# Fitting a minibinder to a STAS/SEC14 domain-containing protein

How does a small protein grip a surface that is part oily and part charged? On this STAS/SEC14 domain-containing protein from Pseudomonadota, leucines and aromatic rings lie among glutamates, histidines and an arginine. A binder has to cover the former without stranding the latter away from water.

The target sequence: MVYRIATEHDYLRADVFNRETAEEAREFFDAVADSATRHHCSRILISVHSSSPMFTVERSGFLARFTSVGVDPSHKIALVADDQELHHSHEYFVLLGRLHGINVRHFRDDQSALEWFRGAR

The starting 69-residue minibinder: LPITAPELAALFGRFRYYAKKGEAERAARIIEEILRRGEVSNPMIAEFARRQLQRHKEEVAARRAASGQ

Structure prediction before any mutation:
Amino acid sequence: MVYRIATEHDYLRADVFNRETAEEAREFFDAVADSATRHHCSRILISVHSSSPMFTVERSGFLARFTSVGVDPSHKIALVADDQELHHSHEYFVLLGRLHGINVRHFRDDQSALEWFRGAR
Amino acid sequence: LPITAPELAALFGRFRYYAKKGEAERAARIIEEILRRGEVSNPMIAEFARRQLQRHKEEVAARRAASGQ
């Protein structure tokens, strides 16, 4: 697993490659949440590349880390993947995230996510 | 009764496994189970399962058309 986290002008960009396990996902999500807090980012773009679909959302730490970040209704978290099985996995992450009050959505490309970031909702 | 998050994860993962394997009826039974339990406990889970079931039916139809079945 390799990942990169960068601050853009008005959002945090995180890219992860070859993420295979729930432990790797937890490491990545911890790093993203820490960076978003440190840089006061209310828009978080998470792009997933060449990775295995995951359904063990609780073991990934996604809910635990982003519940504290996403409690603010102005926060927007985008999960981006073009791969069909990753997209199905992201639909499931979005379901559980929304059940926990996290403002999270899934997209097939970065441009659609960035358009959502600029919207009122 | 109410579906727990670990139980939902296990069922949905099995749904995707059998759907990818081409076991369309087994996959359908699993997503219909999630739908049925969502309908009595959580409208968000029910809506999620309805979308997944509809997509599954479309995927099966597309595969059968492509194979000349």
């Amino acid at each position: 697993m390799v990942y990169r986290i960068a601050t853009e002008h008005d959002y945090l960009r995180a890219d992860v490659f070859n993420r295979e396990t729930a432990e790797e996902a937890r490491e990545f999500f911890d790093a993203v949440a820490d960076s978003a807090t440190r840089h006061h980012c209310s828009r978080i773009l998470i792009s997933v590349h060449s990775s295995s679909p995951m359904f063990t959302v609780e073991r990934s730490g996604f809910l635990a880390r982003f519940t504290s970040v996403g409690v603010d209704p102005s926060h927007k978290i985008a999960l981006v993947a073009d791969d069909q099985e990753l997209h199905h996995s992201h639909e499931y992450f979005v379901l559980l995230g929304r059940l926990h009050g996290i403002n999270v959505r899934h997209f097939r490309d970065d441009q659609s996510a960035l358009e959502w970031f600029r919207g009122a909702r | 009764l109410p579906i727990t998050a670990p139980e939902l994860a296990a069922l949905f993962g099995r749904f995707r496994y059998y759907a990818k394997k081409g076991e369309a009826e087994r996959a359908a039974r699993i997503i219909e189970e999630i739908l049925r339990r969502g309908e009595v406990s959580n409208p968000m889970i029910a809506e999620f399962a309805r979308r997944q079931l509809q997509r599954h039916k479309e995927e099966v139809a597309a595969r059968r058309a492509a194979s000349g079945q």

All structures and outcomes here were computed, and nobody measured binding. Each trial made substitutions in the baseline, the best design so far, and these were kept only where a new baseline is noted.

## Trial 1: M to S at position 44

Binder M44, in helix 3, rested against target R98 and L99. Shortening it was predicted to be harmless. Serine only grazed target L95, and binder A9 and R16 lost contacts too, suggesting that the methionine was dispensable.

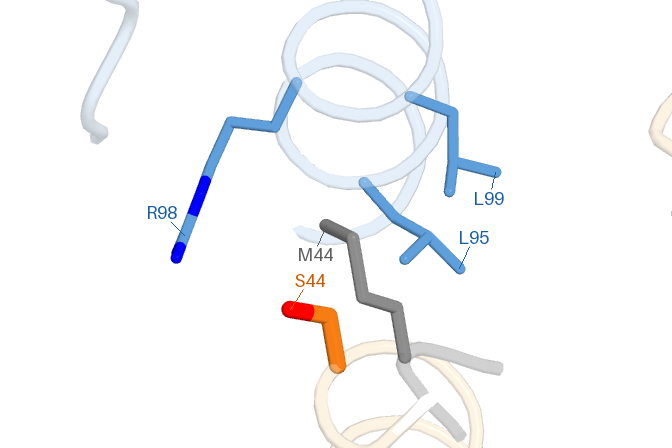
M to S at position 44, with the old side chain gray, the new one orange, and target L95, R98 and L99 blue. Dashes in these pictures mark polar contacts in a single prediction; only those that persist from model to model count as bonds in the text.

## Trial 2: R to E at position 55

Binder R55, in helix 3, lay against target H88 and formed a salt bridge with E91. Reversing its charge was predicted to improve binding, and this became the baseline. The glutamate sat near target E91, where like charges should repel, so the contacts did not explain the gain.

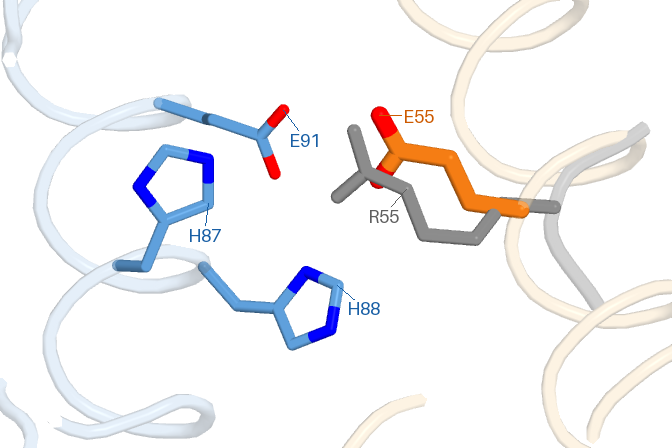
R to E at position 55, beside target H87, H88 and E91.

## Trial 3: R to E at position 16, N to Q at 42, F to L at 48

Binder R16, in helix 1, engaged target F55, E85 and H88. The binder's loop residue N42 brushed target L99, and its F48 covered target E91, Y92 and L95. The combination was predicted to be very damaging. No reliable pose emerged, perhaps because of charge repulsion or the missing ring.

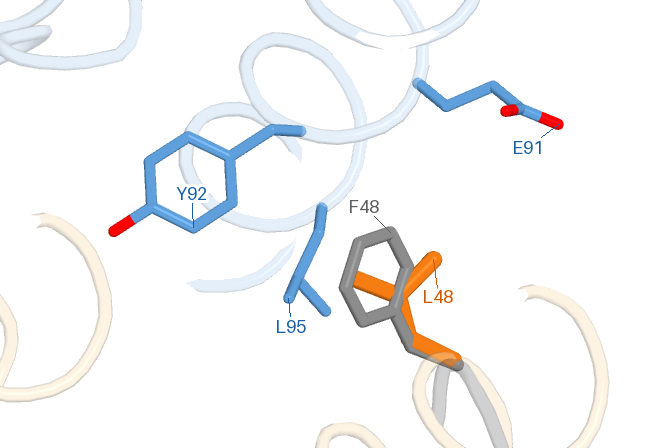
F to L at position 48, overlaid on the earlier pose with target E91, Y92 and L95.

## Trial 4: A to V at position 9

Binder A9, in helix 1, nestled against target Y92 and hydrogen-bonded to it through the backbone. The variant was expected to be a far weaker binder. It could not be placed confidently; branched valine may have crowded the tyrosine in this arrangement.

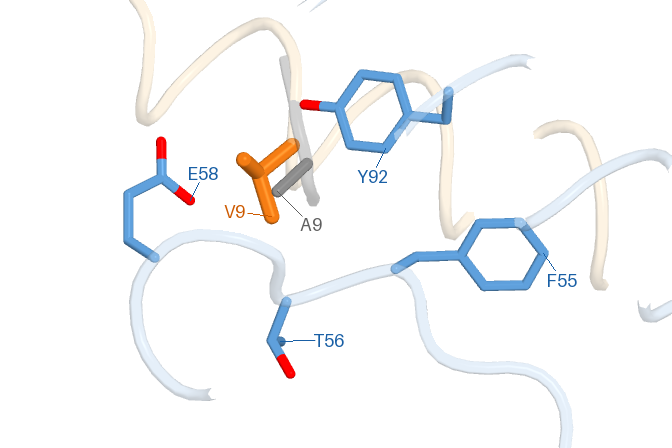
A to V at position 9, near target F55, E58 and Y92.

## Trial 5: P to K at position 6, L to I at 8, R to M at 16

In helix 1, binder P6 skimmed target E58, L8 met target Y92, and R16 reached target F55, E85 and H88. Replacing all three was predicted to impair binding severely. The pose became uncertain, and no single cause could be isolated.

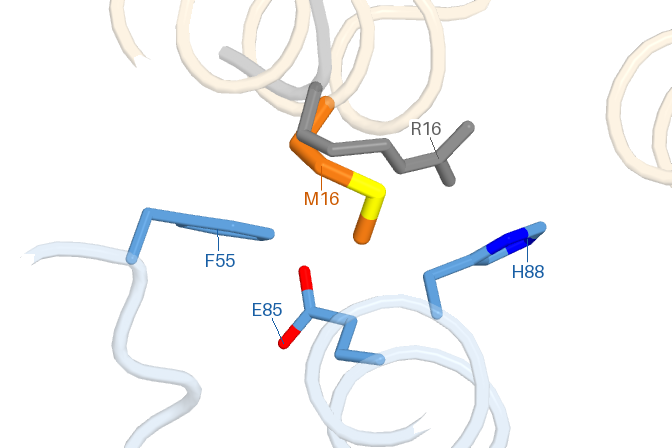
R to M at position 16, with target F55, E85 and H88.

## Trial 6: I to Q at position 45, F to I at 48, Q to T at 52

In helix 3, binder I45 grazed target L95 and L99, F48 covered target E91, Y92 and L95, and Q52 hydrogen-bonded to that glutamate. The modelled interaction got much weaker. No dependable placement remained, possibly because this helix had lost too much nonpolar surface.

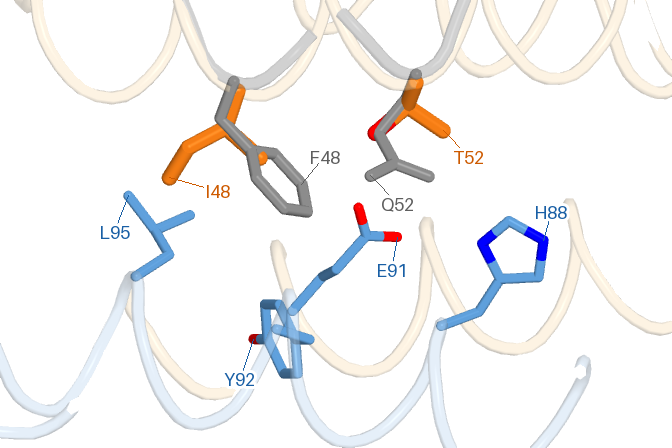
F to I at position 48 and Q to T at 52, overlaid on the earlier pose with target E91, Y92 and L95.

## Trial 7: A to I at position 5, A to V at 9, E to D at 55

Binder A5 lightly touched target E58 and Y92, A9 sat against that tyrosine, and E55 lay near target E91. These substitutions were predicted to be highly advantageous, and all entered the baseline.

Binder I5 now pressed against target L99 and H100, and V9 against target L96, while D55 remained near target E91. Binder L8 lost its packing against target Y92, and R16 its salt bridge to target E85 and packing against H88. Since valine alone had been predicted to be harmful, its companions probably let helix 1 settle differently.

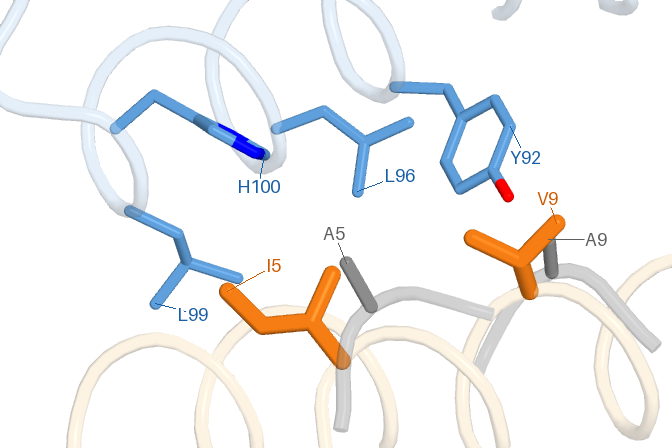
A to I at position 5 and A to V at 9, with the old binder overlaid on the new pose by target Y92, L96, L99 and H100.

## Trial 8: I to Y at position 5, V to I at 9, F to Y at 48

Binder I5 contacted target L99 and H100, V9 met target L96, and F48 spanned target E91, Y92 and L95. Enlarging all three was predicted to be very harmful. The model found no convincing pose, perhaps for lack of room.

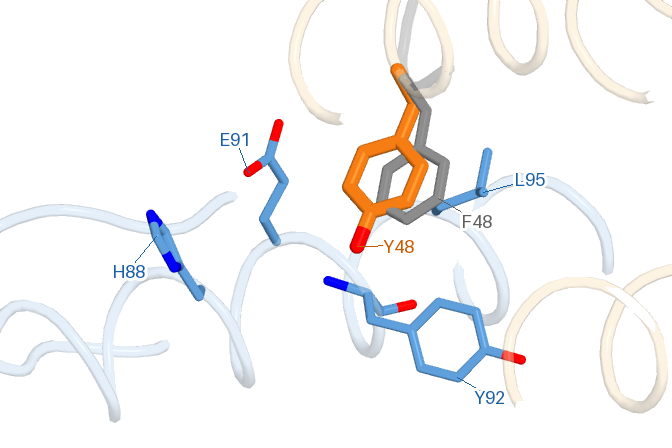
F to Y at position 48, overlaid on the earlier pose with target E91, Y92 and L95.

## Trial 9: L to V at position 8, R to K at 16, M to Y at 44

Binder L8 brushed target L95, L96 and L99, while R16 leaned on target F55 and M44 on target R98. A far weaker binder was expected from this set. Its placement was unreliable, leaving no contacts to explain why.

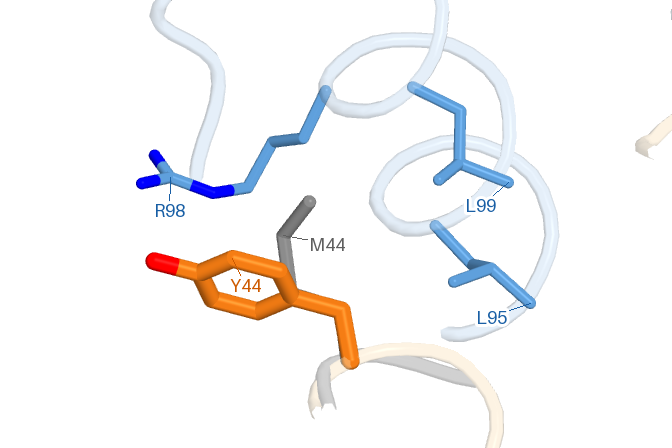
M to Y at position 44, overlaid on the earlier pose with target L95, R98 and L99.

## Trial 10: R to N at position 16, F to V at 48, D to L at 55

Binder R16 touched target F55, F48 covered target E91, Y92 and L95, and D55 neighbored that glutamate. The modelled interaction weakened sharply. No trustworthy pose remained; valine may have been too small to replace the ring.

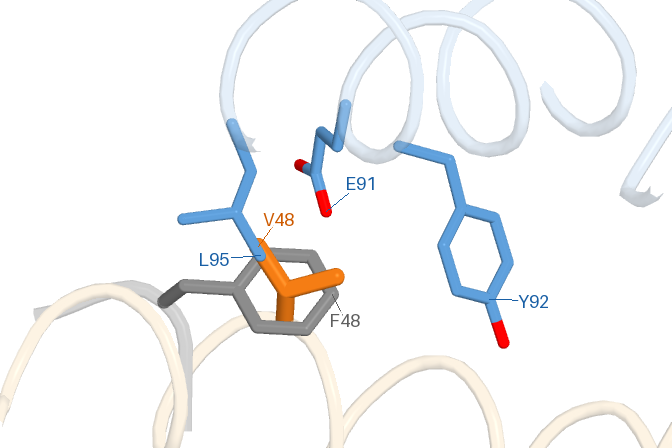
F to V at position 48, facing target E91, Y92 and L95.

## Trial 11: R to V at position 16, I to T at 30, D to R at 55

Binder R16 rested on target F55, I30 in helix 2 had no lasting target contact, and D55 lay near target E91. The trio was predicted to be helpful and became the baseline.

Binder V16 kept the contact with target F55, and T30 stayed off the interface. R55 packed against and hydrogen-bonded to target H88 and formed a salt bridge with E91. That pairing plausibly helped here, although glutamate had outranked arginine in trial 2.

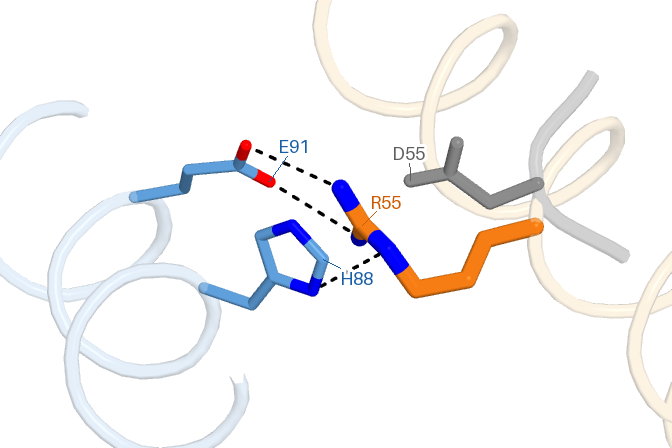
D to R at position 55, beside target H88 and E91.

## Trial 12: F to V at position 12, N to R at 42, F to Y at 48

Binder F12, in helix 1, lay against target F55 and Y92, N42 skimmed target L99, and F48 met target E91, Y92 and L95. The substitutions were predicted to impair binding greatly. The pose was unresolved, possibly because both aromatic contacts were disturbed.

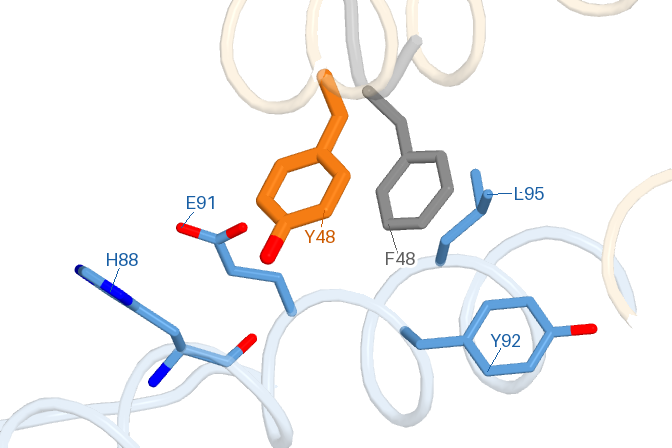
F to Y at position 48, overlaid on the earlier pose with target H88, E91, Y92 and L95.

## Trial 13: F to V at position 12, M to Q at 44, R to I at 51

Binder F12 bridged target F55 and Y92, M44 touched target R98, and R51 formed a salt bridge with target E91. This set was predicted to be severely damaging. Valine retained only target Y92, and the other two replacements made glancing contacts. Binder V9 gained target E58, which apparently could not offset the lost packing and charge pairing.

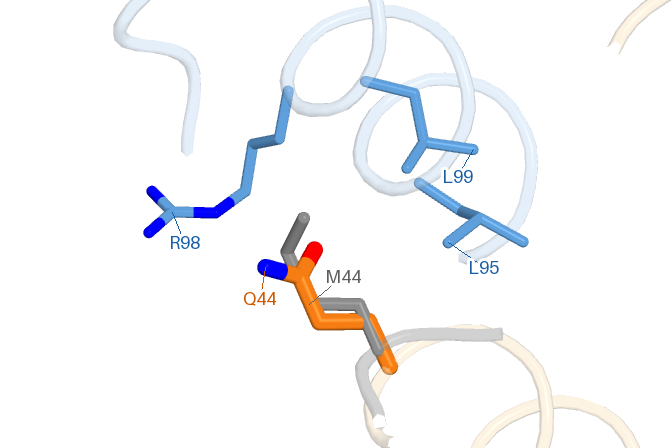
M to Q at position 44, near target L95, R98 and L99.

## Trial 14: A to R at position 10

Binder A10, in helix 1, had no persistent target contact. Arginine was predicted to be tolerated. It found no partner either, which probably explained the indifference, though binder V9 picked up target E58.

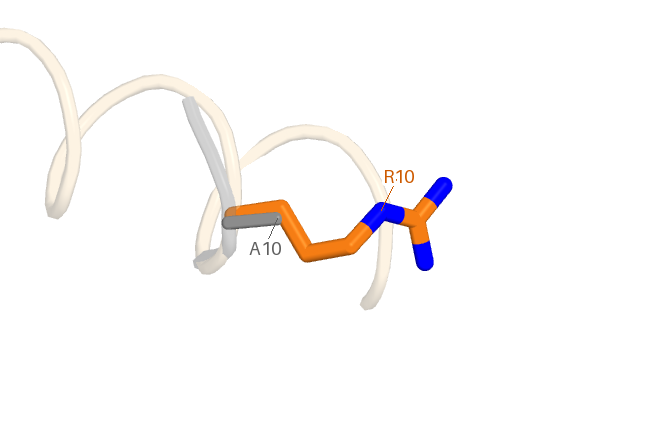
A to R at position 10, with no target residue close enough to draw.

## Trial 15: A to E at position 10, V to H at 16, M to L at 44

Binder A10 lay off the interface, V16 met target F55, and M44 met target R98. The modelled interaction was essentially unchanged.

Glutamate stayed unengaged, leucine kept target R98, and histidine kept target F55 while adding packing and a hydrogen bond to Y92. Binder F12 traded target F55 for L95 and L96, and binder V9 gained target E58. Gains and losses may have cancelled.

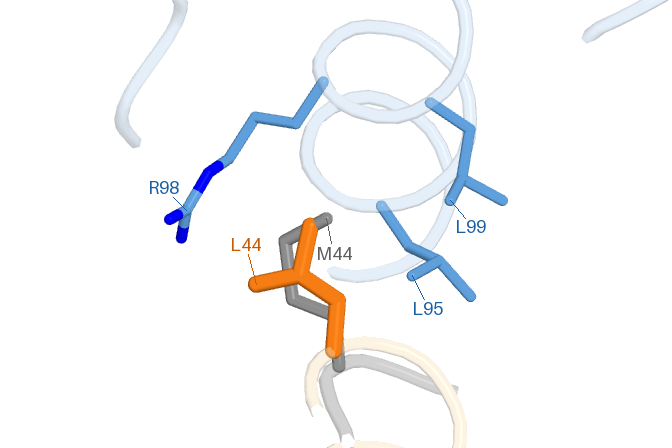
M to L at position 44, near target L95, R98 and L99.

## Trial 16: Q to N at position 52

Binder Q52 hydrogen-bonded to target E91. The shorter amide was predicted to be harmless. It scarcely reached the glutamate, suggesting that this bond contributed little.

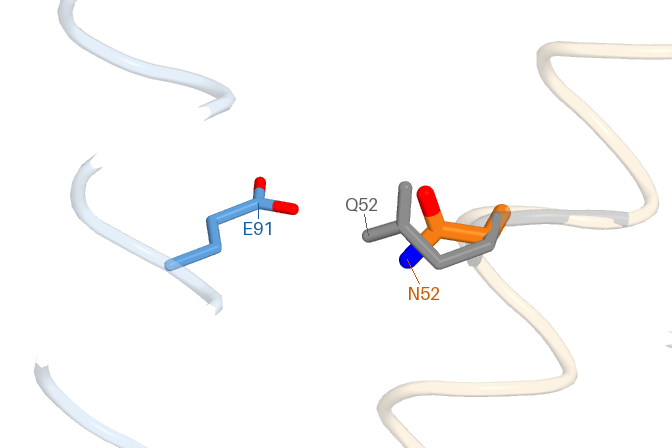
Q to N at position 52, beside target E91.

## Trial 17: L to W at position 8, F to E at 12, I to L at 45

Binder L8 grazed target Y92, L95, L96 and L99, F12 contacted target F55 and Y92, and I45 rested on target L99. The result was expected to be a much weaker binder. It lacked a credible pose, perhaps because a charge had entered an oily patch.

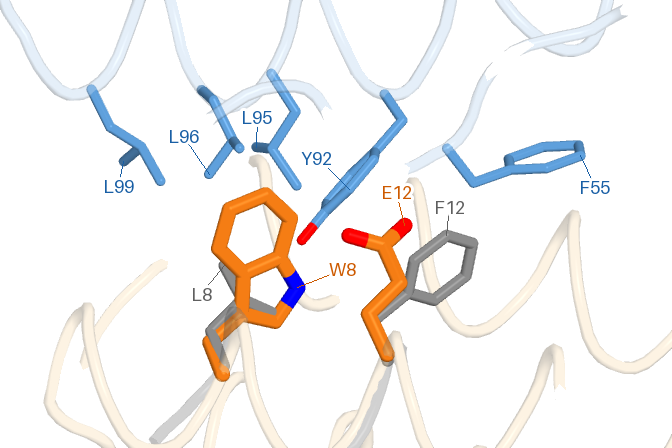
L to W at position 8 and F to E at 12, overlaid on the earlier pose with target F55, Y92, L95, L96 and L99.

## Trial 18: L to F at position 8, E to D at 23, E to R at 32

Binder L8 skimmed target Y92 and the three leucines, while E23 in a loop and E32 in helix 2 had no stable target contacts. The substitutions were predicted to impair binding. Yet phenylalanine packed against target Y92, L95 and L96, and binder M44 gained target L95, so the contacts did not account for the decline.

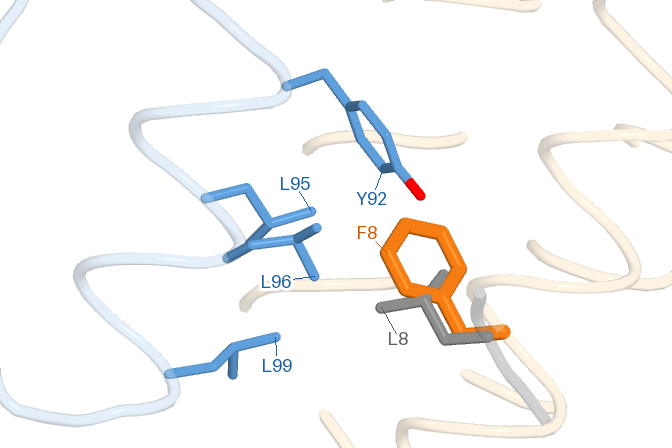
L to F at position 8, among target Y92, L95, L96 and L99.

## What this target wants from a binder

The best design came from trial 11. It had a confidently modelled interface and was expected to be a far stronger binder than the start. It carried A to I at position 5, A to V at 9, R to V at 16 and I to T at 30, with arginine restored at 55.

Its sequence: LPITIPELVALFGRFVYYAKKGEAERAARTIEEILRRGEVSNPMIAEFARRQLQRHKEEVAARRAASGQ

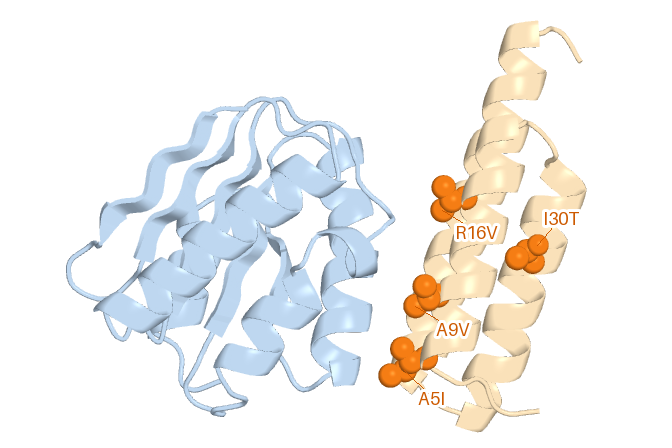
The final complex, with the target pale blue, the binder pale orange and side chains that differ from the start as orange spheres.

The predictions favored a nonpolar face on binder helix 1: I5 against target L99 and H100, V9 against L96, F12 against F55 and Y92, and V16 against F55. On helix 3, they favored binder F48 across target E91, Y92 and L95, with I45 against target L99. Binder R51 and R55 paired with target E91, although the preferred charge at position 55 seemed to depend on context. Binder positions 10, 44 and 52 accepted some variation.

The predictions argued against replacing binder F12 or F48, since every such variant fared far worse, though always alongside other substitutions. The same caveat applied to keeping leucine at position 8. Valine at position 9 was disfavored alone, so it is best treated as part of a package with its companion substitutions.